Interviewer: What is the target?

Designer: A DUF2693 domain-containing protein, possibly just one domain, paired with a nanobody. Structures and changes in binding alike are predictions here, not measurements.

Interviewer: The target sequence is MATNFKNQMRELMKQAWMLVKVYGFSMADAMKQAWQVLKLKAALKKGVVKFFYQKLNGEIRCTWGTLKEDLIPETKGTERKKNDSLITYYDNEKAAFRSFKIANLIKVG

The starting nanobody, numbered sequentially, is QVQLVESGGGLVQAGGSLTLSCVASGRTSSIYSAGWFRQAPGKEREFVAAINGRYGSTNYADSVKGRFTISRDDAKNTVYLQMNSLKPEETAVYYCAASRSIYGGGRPEDYDYWGQGTQVTVSS

Here is the predicted structure of the unmutated complex.
Amino acid sequence: MATNFKNQMRELMKQAWMLVKVYGFSMADAMKQAWQVLKLKAALKKGVVKFFYQKLNGEIRCTWGTLKEDLIPETKGTERKKNDSLITYYDNEKAAFRSFKIANLIKVG
Amino acid sequence: QVQLVESGGGLVQAGGSLTLSCVASGRTSSIYSAGWFRQAPGKEREFVAAINGRYGSTNYADSVKGRFTISRDDAKNTVYLQMNSLKPEETAVYYCAASRSIYGGGRPEDYDYWGQGTQVTVSS
């Protein structure tokens, strides 16, 4: 019997430690940020979701994005190494893929 | 451009208290987080405390937790470091730093602007 809770907690801790080690988050803040990141990743697979993040230039982007398979363009044979510090999503309004650092996620919804 | 000016340093006996201030001027509307670092002679600059624009969260180095408090007054563009129960090994130049990033952590490279520093000397 596989437990989705155990897998979710494992991913949460992995993300939180990366935020501590790479970005200098406190553990408490890293846990809050990692939880928001996991919620966004799950929501992106289910449909179009509104979220906010800080771009590298400091400006805040509000966007509606998705990774639901029937809502994104078909990408043939593209296999990229996962980058645990980034989220990639399809910008529904601009019809283009975008990426941002998980440390810069501000809010979901 | 943003300029940061620290004040409030000086000589204090061990066990004493000091409050450091850091006043920001210039294009301060793009500053989301701030921090304090310190550097003792012959040592690398080390993280002391940060306050970020994300939820007003604060972070502290383990060595100062419970004794130091970072705070800010956005109306005055000022960040404070209240230092209590000071120890001789905390003698250093204290630097204020500021960042355009929503989250300012413990890494110096995440900060865009730095002050000139203020000397704190803690005598035994």
């Amino acid at each position: 019997m596989a437990t989705n809770f155990k897998n979710q907690m494992r991913e949460l801790m992995k993300q939180a430690w990366m935020l501590v080690k790479v970005y200098g988050f406190s553990m408490a803040d890293a846990m809050k940020q990692a939880w928001q990141v996991l919620k966004l990743k799950a929501a992106l697979k289910k449909g179009v979701v509104k979220f906010f993040y800080q771009k590298l230039n400091g400006e805040i982007r509000c966007t509606w994005g998705t990774l639901k398979e029937d809502l994104i363009p078909e990408t043939k044979g593209t296999e990229r190494k996962k980058n645990d510090s980034l989220i990639t999503y399809y910008d529904n309004e601009k019809a283009a893929f975008r990426s941002f650092k998980i440390a810069n996620l501000i809010k979901v919804g | 451009q943003v300029q940061l000016v620290e004040s409030g340093g000086g000589l204090v006996q061990a066990g004493g208290s000091l409050t450091l201030s850091c006043v920001a001027s210039g294009r301060t509307s793009s500053i989301y987080s701030a921090g304090w670092f310190r550097q003792a002679p012959g040592k690398e600059r080390e993280f002391v405390a940060a306050i970020n624009g994300r939820y007003g969260s604060t972070n502290y180095a383990d060595s100062v937790k419970g004794r130091f408090t970072i705070s800010r007054d956005d109306a005055k563009n000022t960040v404070y470091l209240q230092m209590n129960s000071l120890k001789p090994e905390e003698t250093a130049v204290y630097y204020c730093a500021a960042s355009r990033s929503i989250y300012g952590g413990g890494r110096p490279e995440d900060y865009d602007y730095w002050g000139q520093g203020t000397q704190v000397t803690v005598s035994s």

Where is the site?

Designer: The binder's CDR2 and CDR3 meet target residues V22 to D29, Q54 and I106.

Interviewer: The first step is R54L, S101L, G105R and R107Y. R54 hydrogen-bonds to the target's L105 and I106 backbone, R107 to its V22 backbone; the others make glancing contacts. Stronger or weaker?

Designer: Predicted stronger, making this the baseline. Those bonds go, and L54 rests against target F25. Hydrophobic contact may help, but no substitution is isolated.

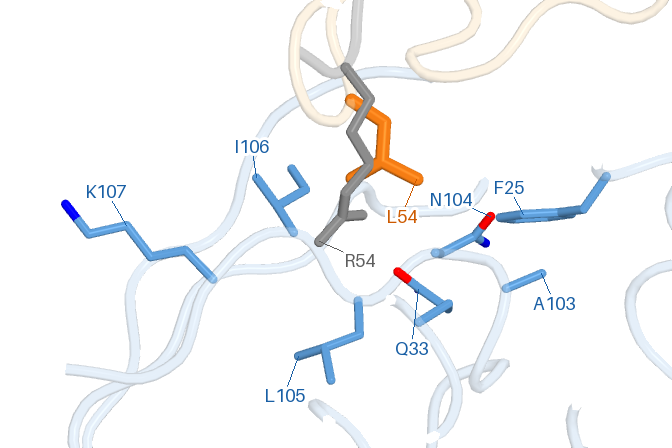
R54L near target F25 and I106, with the old side chain gray, the new orange and target residues blue. The close-ups each come from a single predicted structure, whose polar contacts are dashed; the discussion ignores those that don't recur across predictions.

Interviewer: Are L101E and Y103W likely to be harmful? L101 grazes target Q54; Y103 lies against target F25 and hydrogen-bonds to S26 and D29.

Designer: Yes, likely very harmful, with no reliable pose predicted. Tryptophan may be too bulky, or glutamate's charge unwelcome.

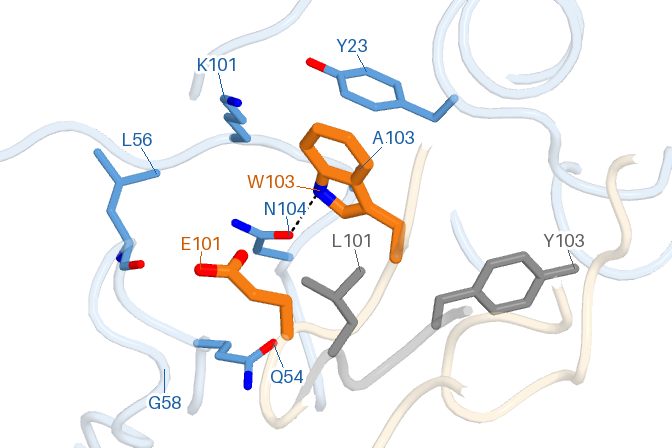
Y103W and L101E with target Y23, Q54 and N104.

Interviewer: Would Y32S, Y55G and L101M be preferred? Y32 contacts target I60, Y55 target K32 and Q33, and L101 grazes target Q54.

Designer: No, the baseline is predicted to bind far better. The variant's placement is uncertain; removing two aromatic rings may cost too much contact.

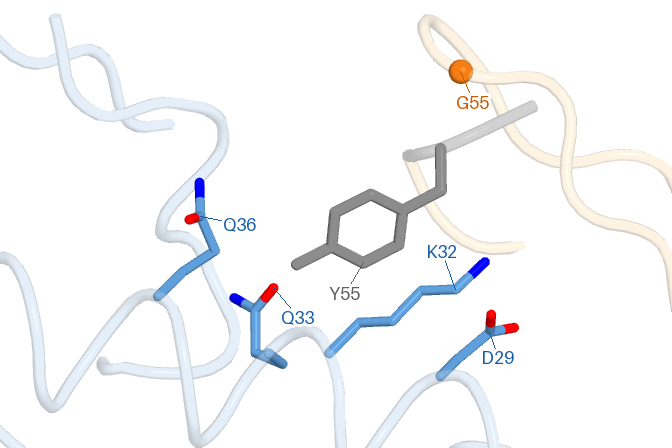
Y55G overlaid on the baseline pose, near target K32 and Q33.

Interviewer: What happens with S57R and N59K? S57 hydrogen-bonds to target D29, which N59 brushes.

Designer: Predicted binding gets much weaker, without a convincing pose. Positive charges might seem suited to aspartate, but these long side chains may not fit.

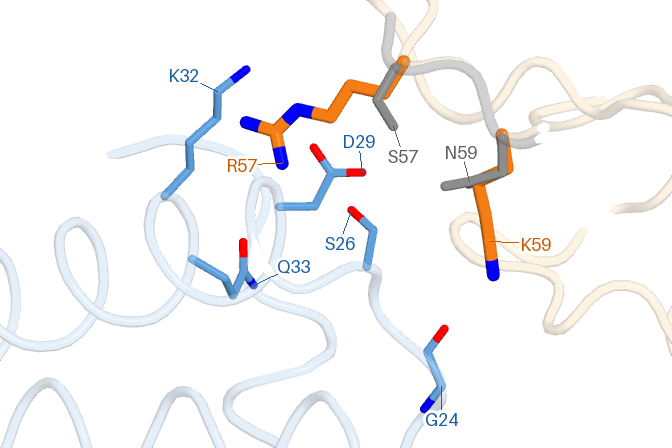
S57R and N59K overlaid on the baseline pose, near target S26 and D29.

Interviewer: Next come L54F, L101I, I102G and Y103W. L54 and Y103 contact target F25, L101 grazes target Q54, and I102 lies against target Q54 and I106. Stronger or weaker?

Designer: Far weaker in prediction, with no dependable pose. Tryptophan at 103 is again a suspect, as is losing isoleucine's hydrophobic contact.

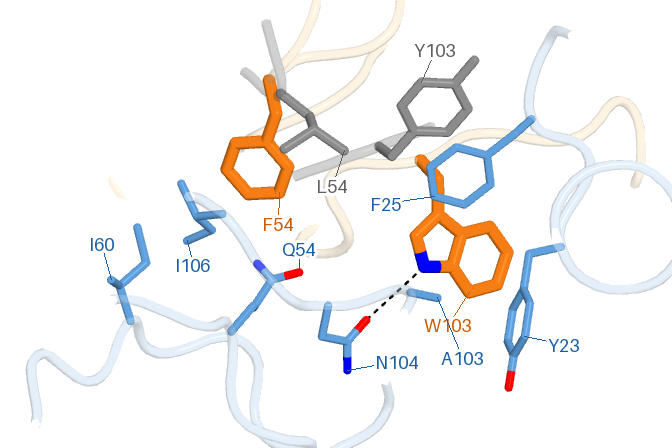
Y103W and L54F with target F25, Q54 and I106.

Interviewer: Are A34M and N59T likely to hurt? A34 has no lasting target contact; N59 brushes target S26 and D29.

Designer: No, they likely help predicted binding, and both are kept. Neither new residue holds the target, though binder N52 gains a hydrogen bond to target D29. The effect may be indirect.

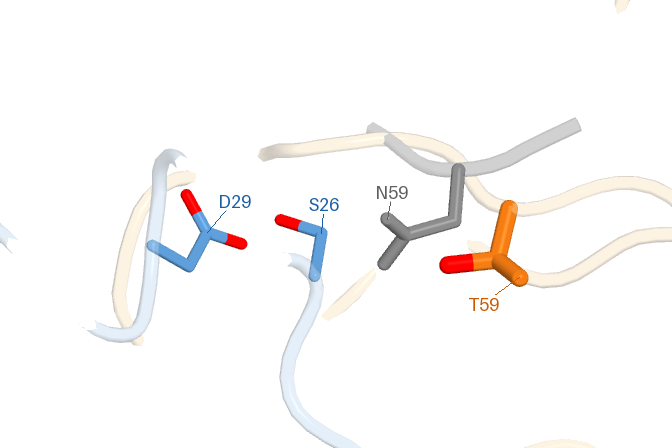
N59T near target S26 and D29.

Interviewer: Would Y103V and G106S be preferred? Y103 contacts target F25, S26 and D29, while G106 makes no consistent contact.

Designer: Yes, they are predicted to bind better and join the baseline. The pose shifts. V103 keeps the contact with target F25 without tyrosine's hydrogen bonds, while S106 bonds to the target's G24 backbone. Binder L54 moves from target F25 to I106. The smaller valine may let CDR3 settle against the target's loop.

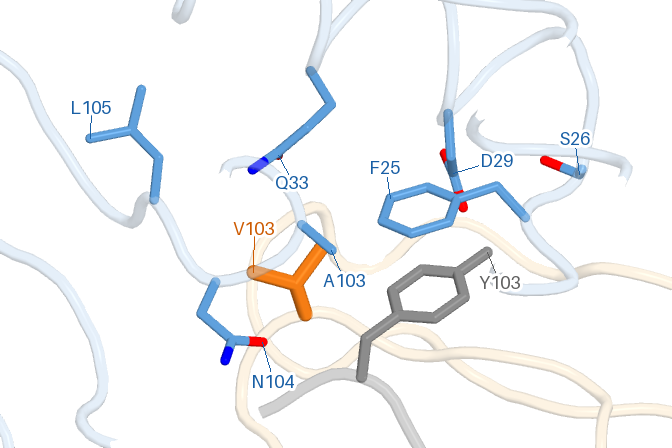
Y103V near target F25, S26 and D29.

Interviewer: What about reverting with L101S, R105G, S106G and Y107R? L101 grazes target Q54. R105 now lies along target Y23 to F25 and bonds to A103 and N104. S106 bonds to target G24, and Y107 to target K21.

Designer: Predicted binding falls sharply. Both glycines lose contact, although R107 regains the target's V22 backbone. Losing the grip around target G24 probably matters, and glycines may loosen CDR3.

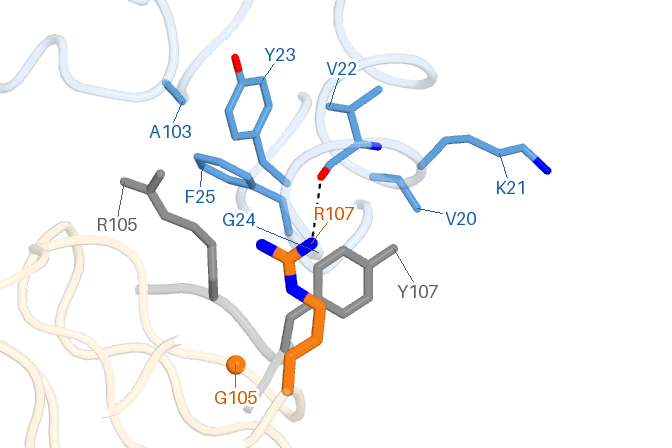
Y107R and R105G near target K21 through F25.

Interviewer: Now N52S, Y55G and T59N. N52 bonds to target D29, Y55 to target Q33 and Q36, and T59 rests on target S26. Stronger or weaker?

Designer: Predicted stronger, so all three stay. S52 only brushes target D29 and G55 loses contact, but N59 bonds to the target's G24 backbone, perhaps compensating. Y55G also appeared in a much weaker variant, so context evidently matters.

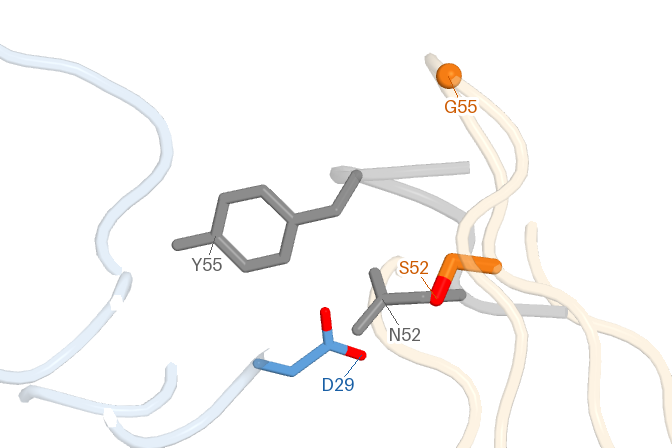
Y55G and N52S near target D29, with the old binder overlaid on the new pose.

Interviewer: Are Y32M, S52I, L54T and R105E likely to be harmful? The first three touch the target lightly; R105 lies against target Y23 and F25 and bonds to N104.

Designer: Yes, likely severely, with no reliable pose predicted. Glutamate may be a poor substitute for arginine beside aromatic rings, though the other substitutions could contribute.

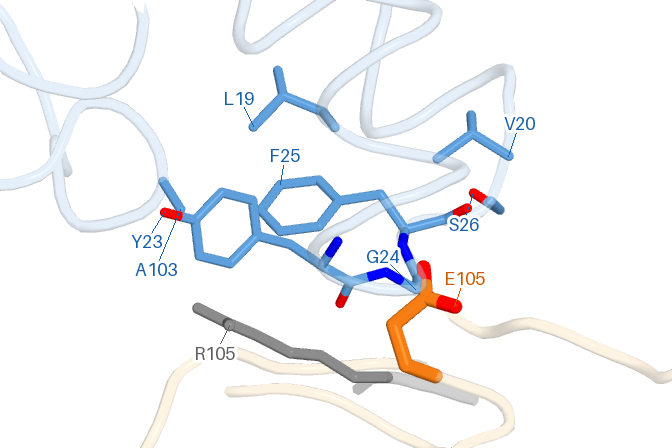
R105E overlaid on the baseline pose, near target Y23 and F25.

Interviewer: Would Y32H and S57H be preferred? Y32 skims target Q54, G58 and I60; S57 bonds to target D29.

Designer: No, predictions strongly favor the baseline, and the variant has no clear placement. Histidine may not reproduce serine's compact hydrogen bond.

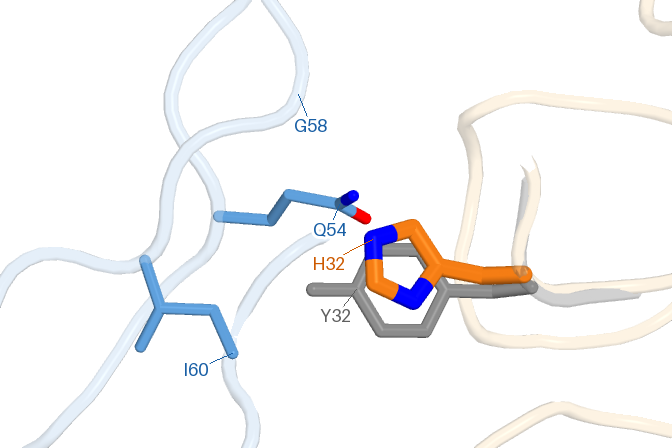
Y32H near target Q54, G58 and I60.

Interviewer: What happens with N59Q and L101A? N59 contacts target G24 and S26; L101 grazes target Q54 and N104.

Designer: Predicted binding gets weaker. Q59 keeps asparagine's contacts and A101 still grazes target Q54, so the contacts don't explain the loss.

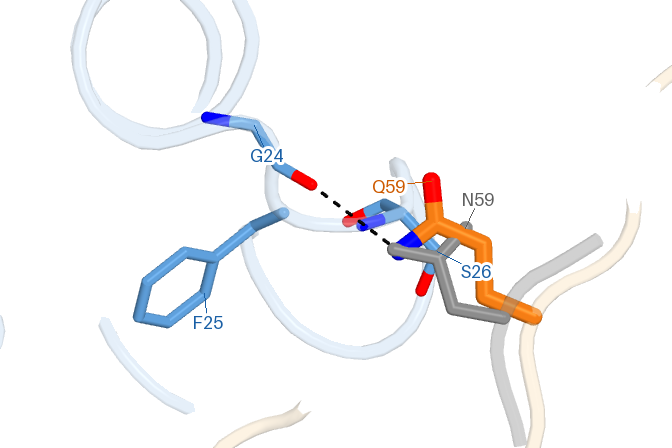
N59Q near target G24, F25 and S26.

Interviewer: Take S52N and R105L. S52 brushes target D29; R105 contacts target Y23, F25 and N104. Stronger or weaker?

Designer: Much weaker in prediction, with an uncertain pose. Earlier baselines tolerated N52, so suspicion falls on leucine, which cannot make arginine's side-chain hydrogen bonds.

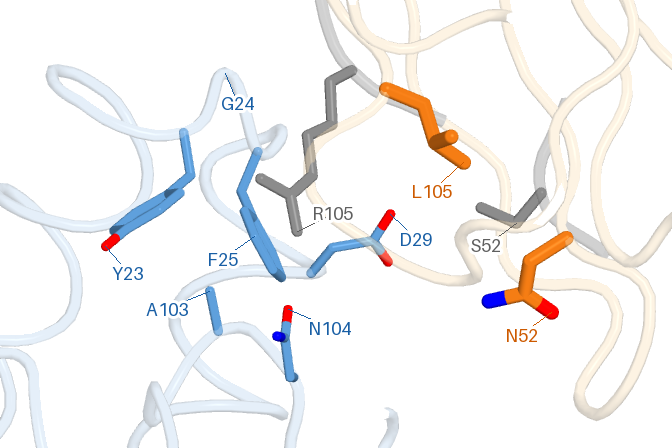
R105L and S52N with target Y23, F25, D29 and N104.

Interviewer: Are S52A, T58G, L101M and I102T likely to hurt? The first three make glancing contacts; I102 nestles against target Q54, I60 and I106.

Designer: Yes, the predicted harm is large, and no trustworthy pose emerges. Smaller, polar threonine may suit that hydrophobic patch poorly, though it isn't tested alone.

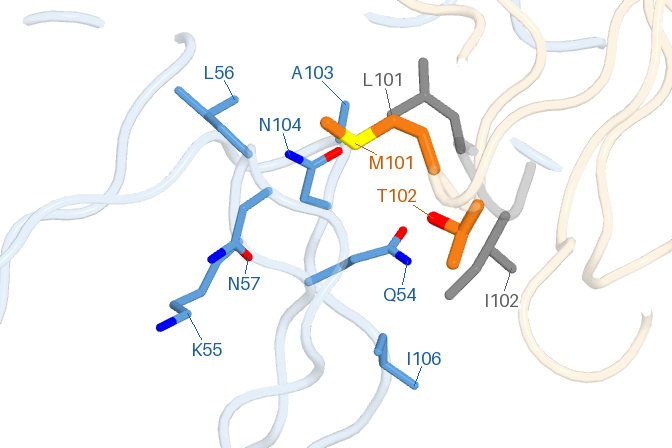
I102T and L101M with target Q54, N104 and I106.

Interviewer: Would L101H, R105I and Y107V be preferred? L101 grazes target Q54, R105 contacts target Y23, F25 and N104, and Y107 covers target K21 to G24.

Designer: No, the baseline is expected to bind far better. The variant lacks a credible pose; short, branched side chains probably cannot span that surface.

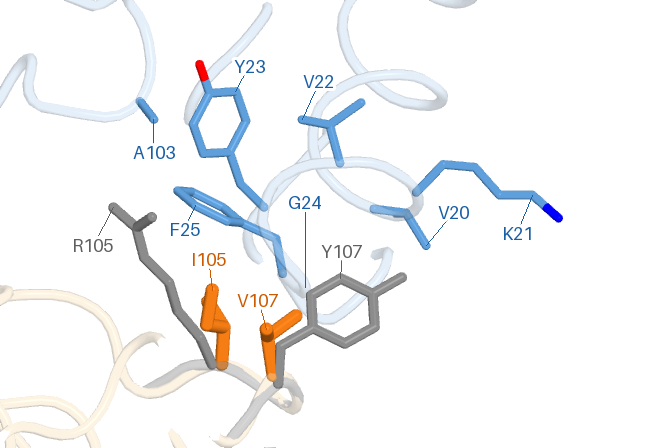
Y107V and R105I overlaid on the baseline pose, near target K21 through F25.

Interviewer: What happens with S57Y and S106F? S57 bonds to target D29, and S106 to the target's G24 backbone.

Designer: Predicted binding drops steeply, with no settled pose. Large rings may crowd places where small hydroxyl side chains fit.

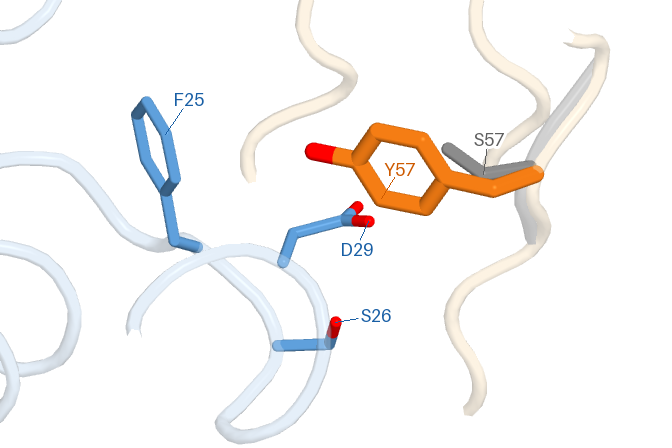
S57Y overlaid on the baseline pose, near target F25, S26 and D29.

Interviewer: Which design is best overall?

Designer: The baseline from step nine, with a confidently modelled interface and far better predicted binding than the start. It carries A34M, N52S, R54L, Y55G, S101L, Y103V, G105R, G106S and R107Y.

Its sequence is QVQLVESGGGLVQAGGSLTLSCVASGRTSSIYSMGWFRQAPGKEREFVAAISGLGGSTNYADSVKGRFTISRDDAKNTVYLQMNSLKPEETAVYYCAASRLIVGRSYPEDYDYWGQGTQVTVSS

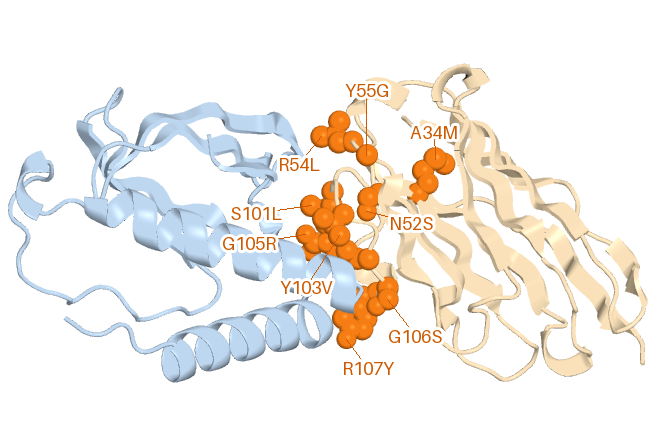
The final complex, target pale blue and binder pale orange, with side chains that differ from the start as orange spheres.

Interviewer: What does this target want from a binder?

Designer: The predictions favor a CDR3 with hydrophobic I102 against target I60 and I106, compact V103 on target F25, long R105 reaching target Y23, F25 and N104, and aromatic Y107 along target K21 to G24. The backbones of binder R100 and I102 bond to target Q54. Small polar residues complete the interface: S57 for target D29, and N59 and S106 for the target's G24 backbone.

They disfavor bulk at binder positions 57 and 106, tryptophan at 103, shrinking I102 and replacing R105. Since substitutions always came in groups, each of these preferences is an inference.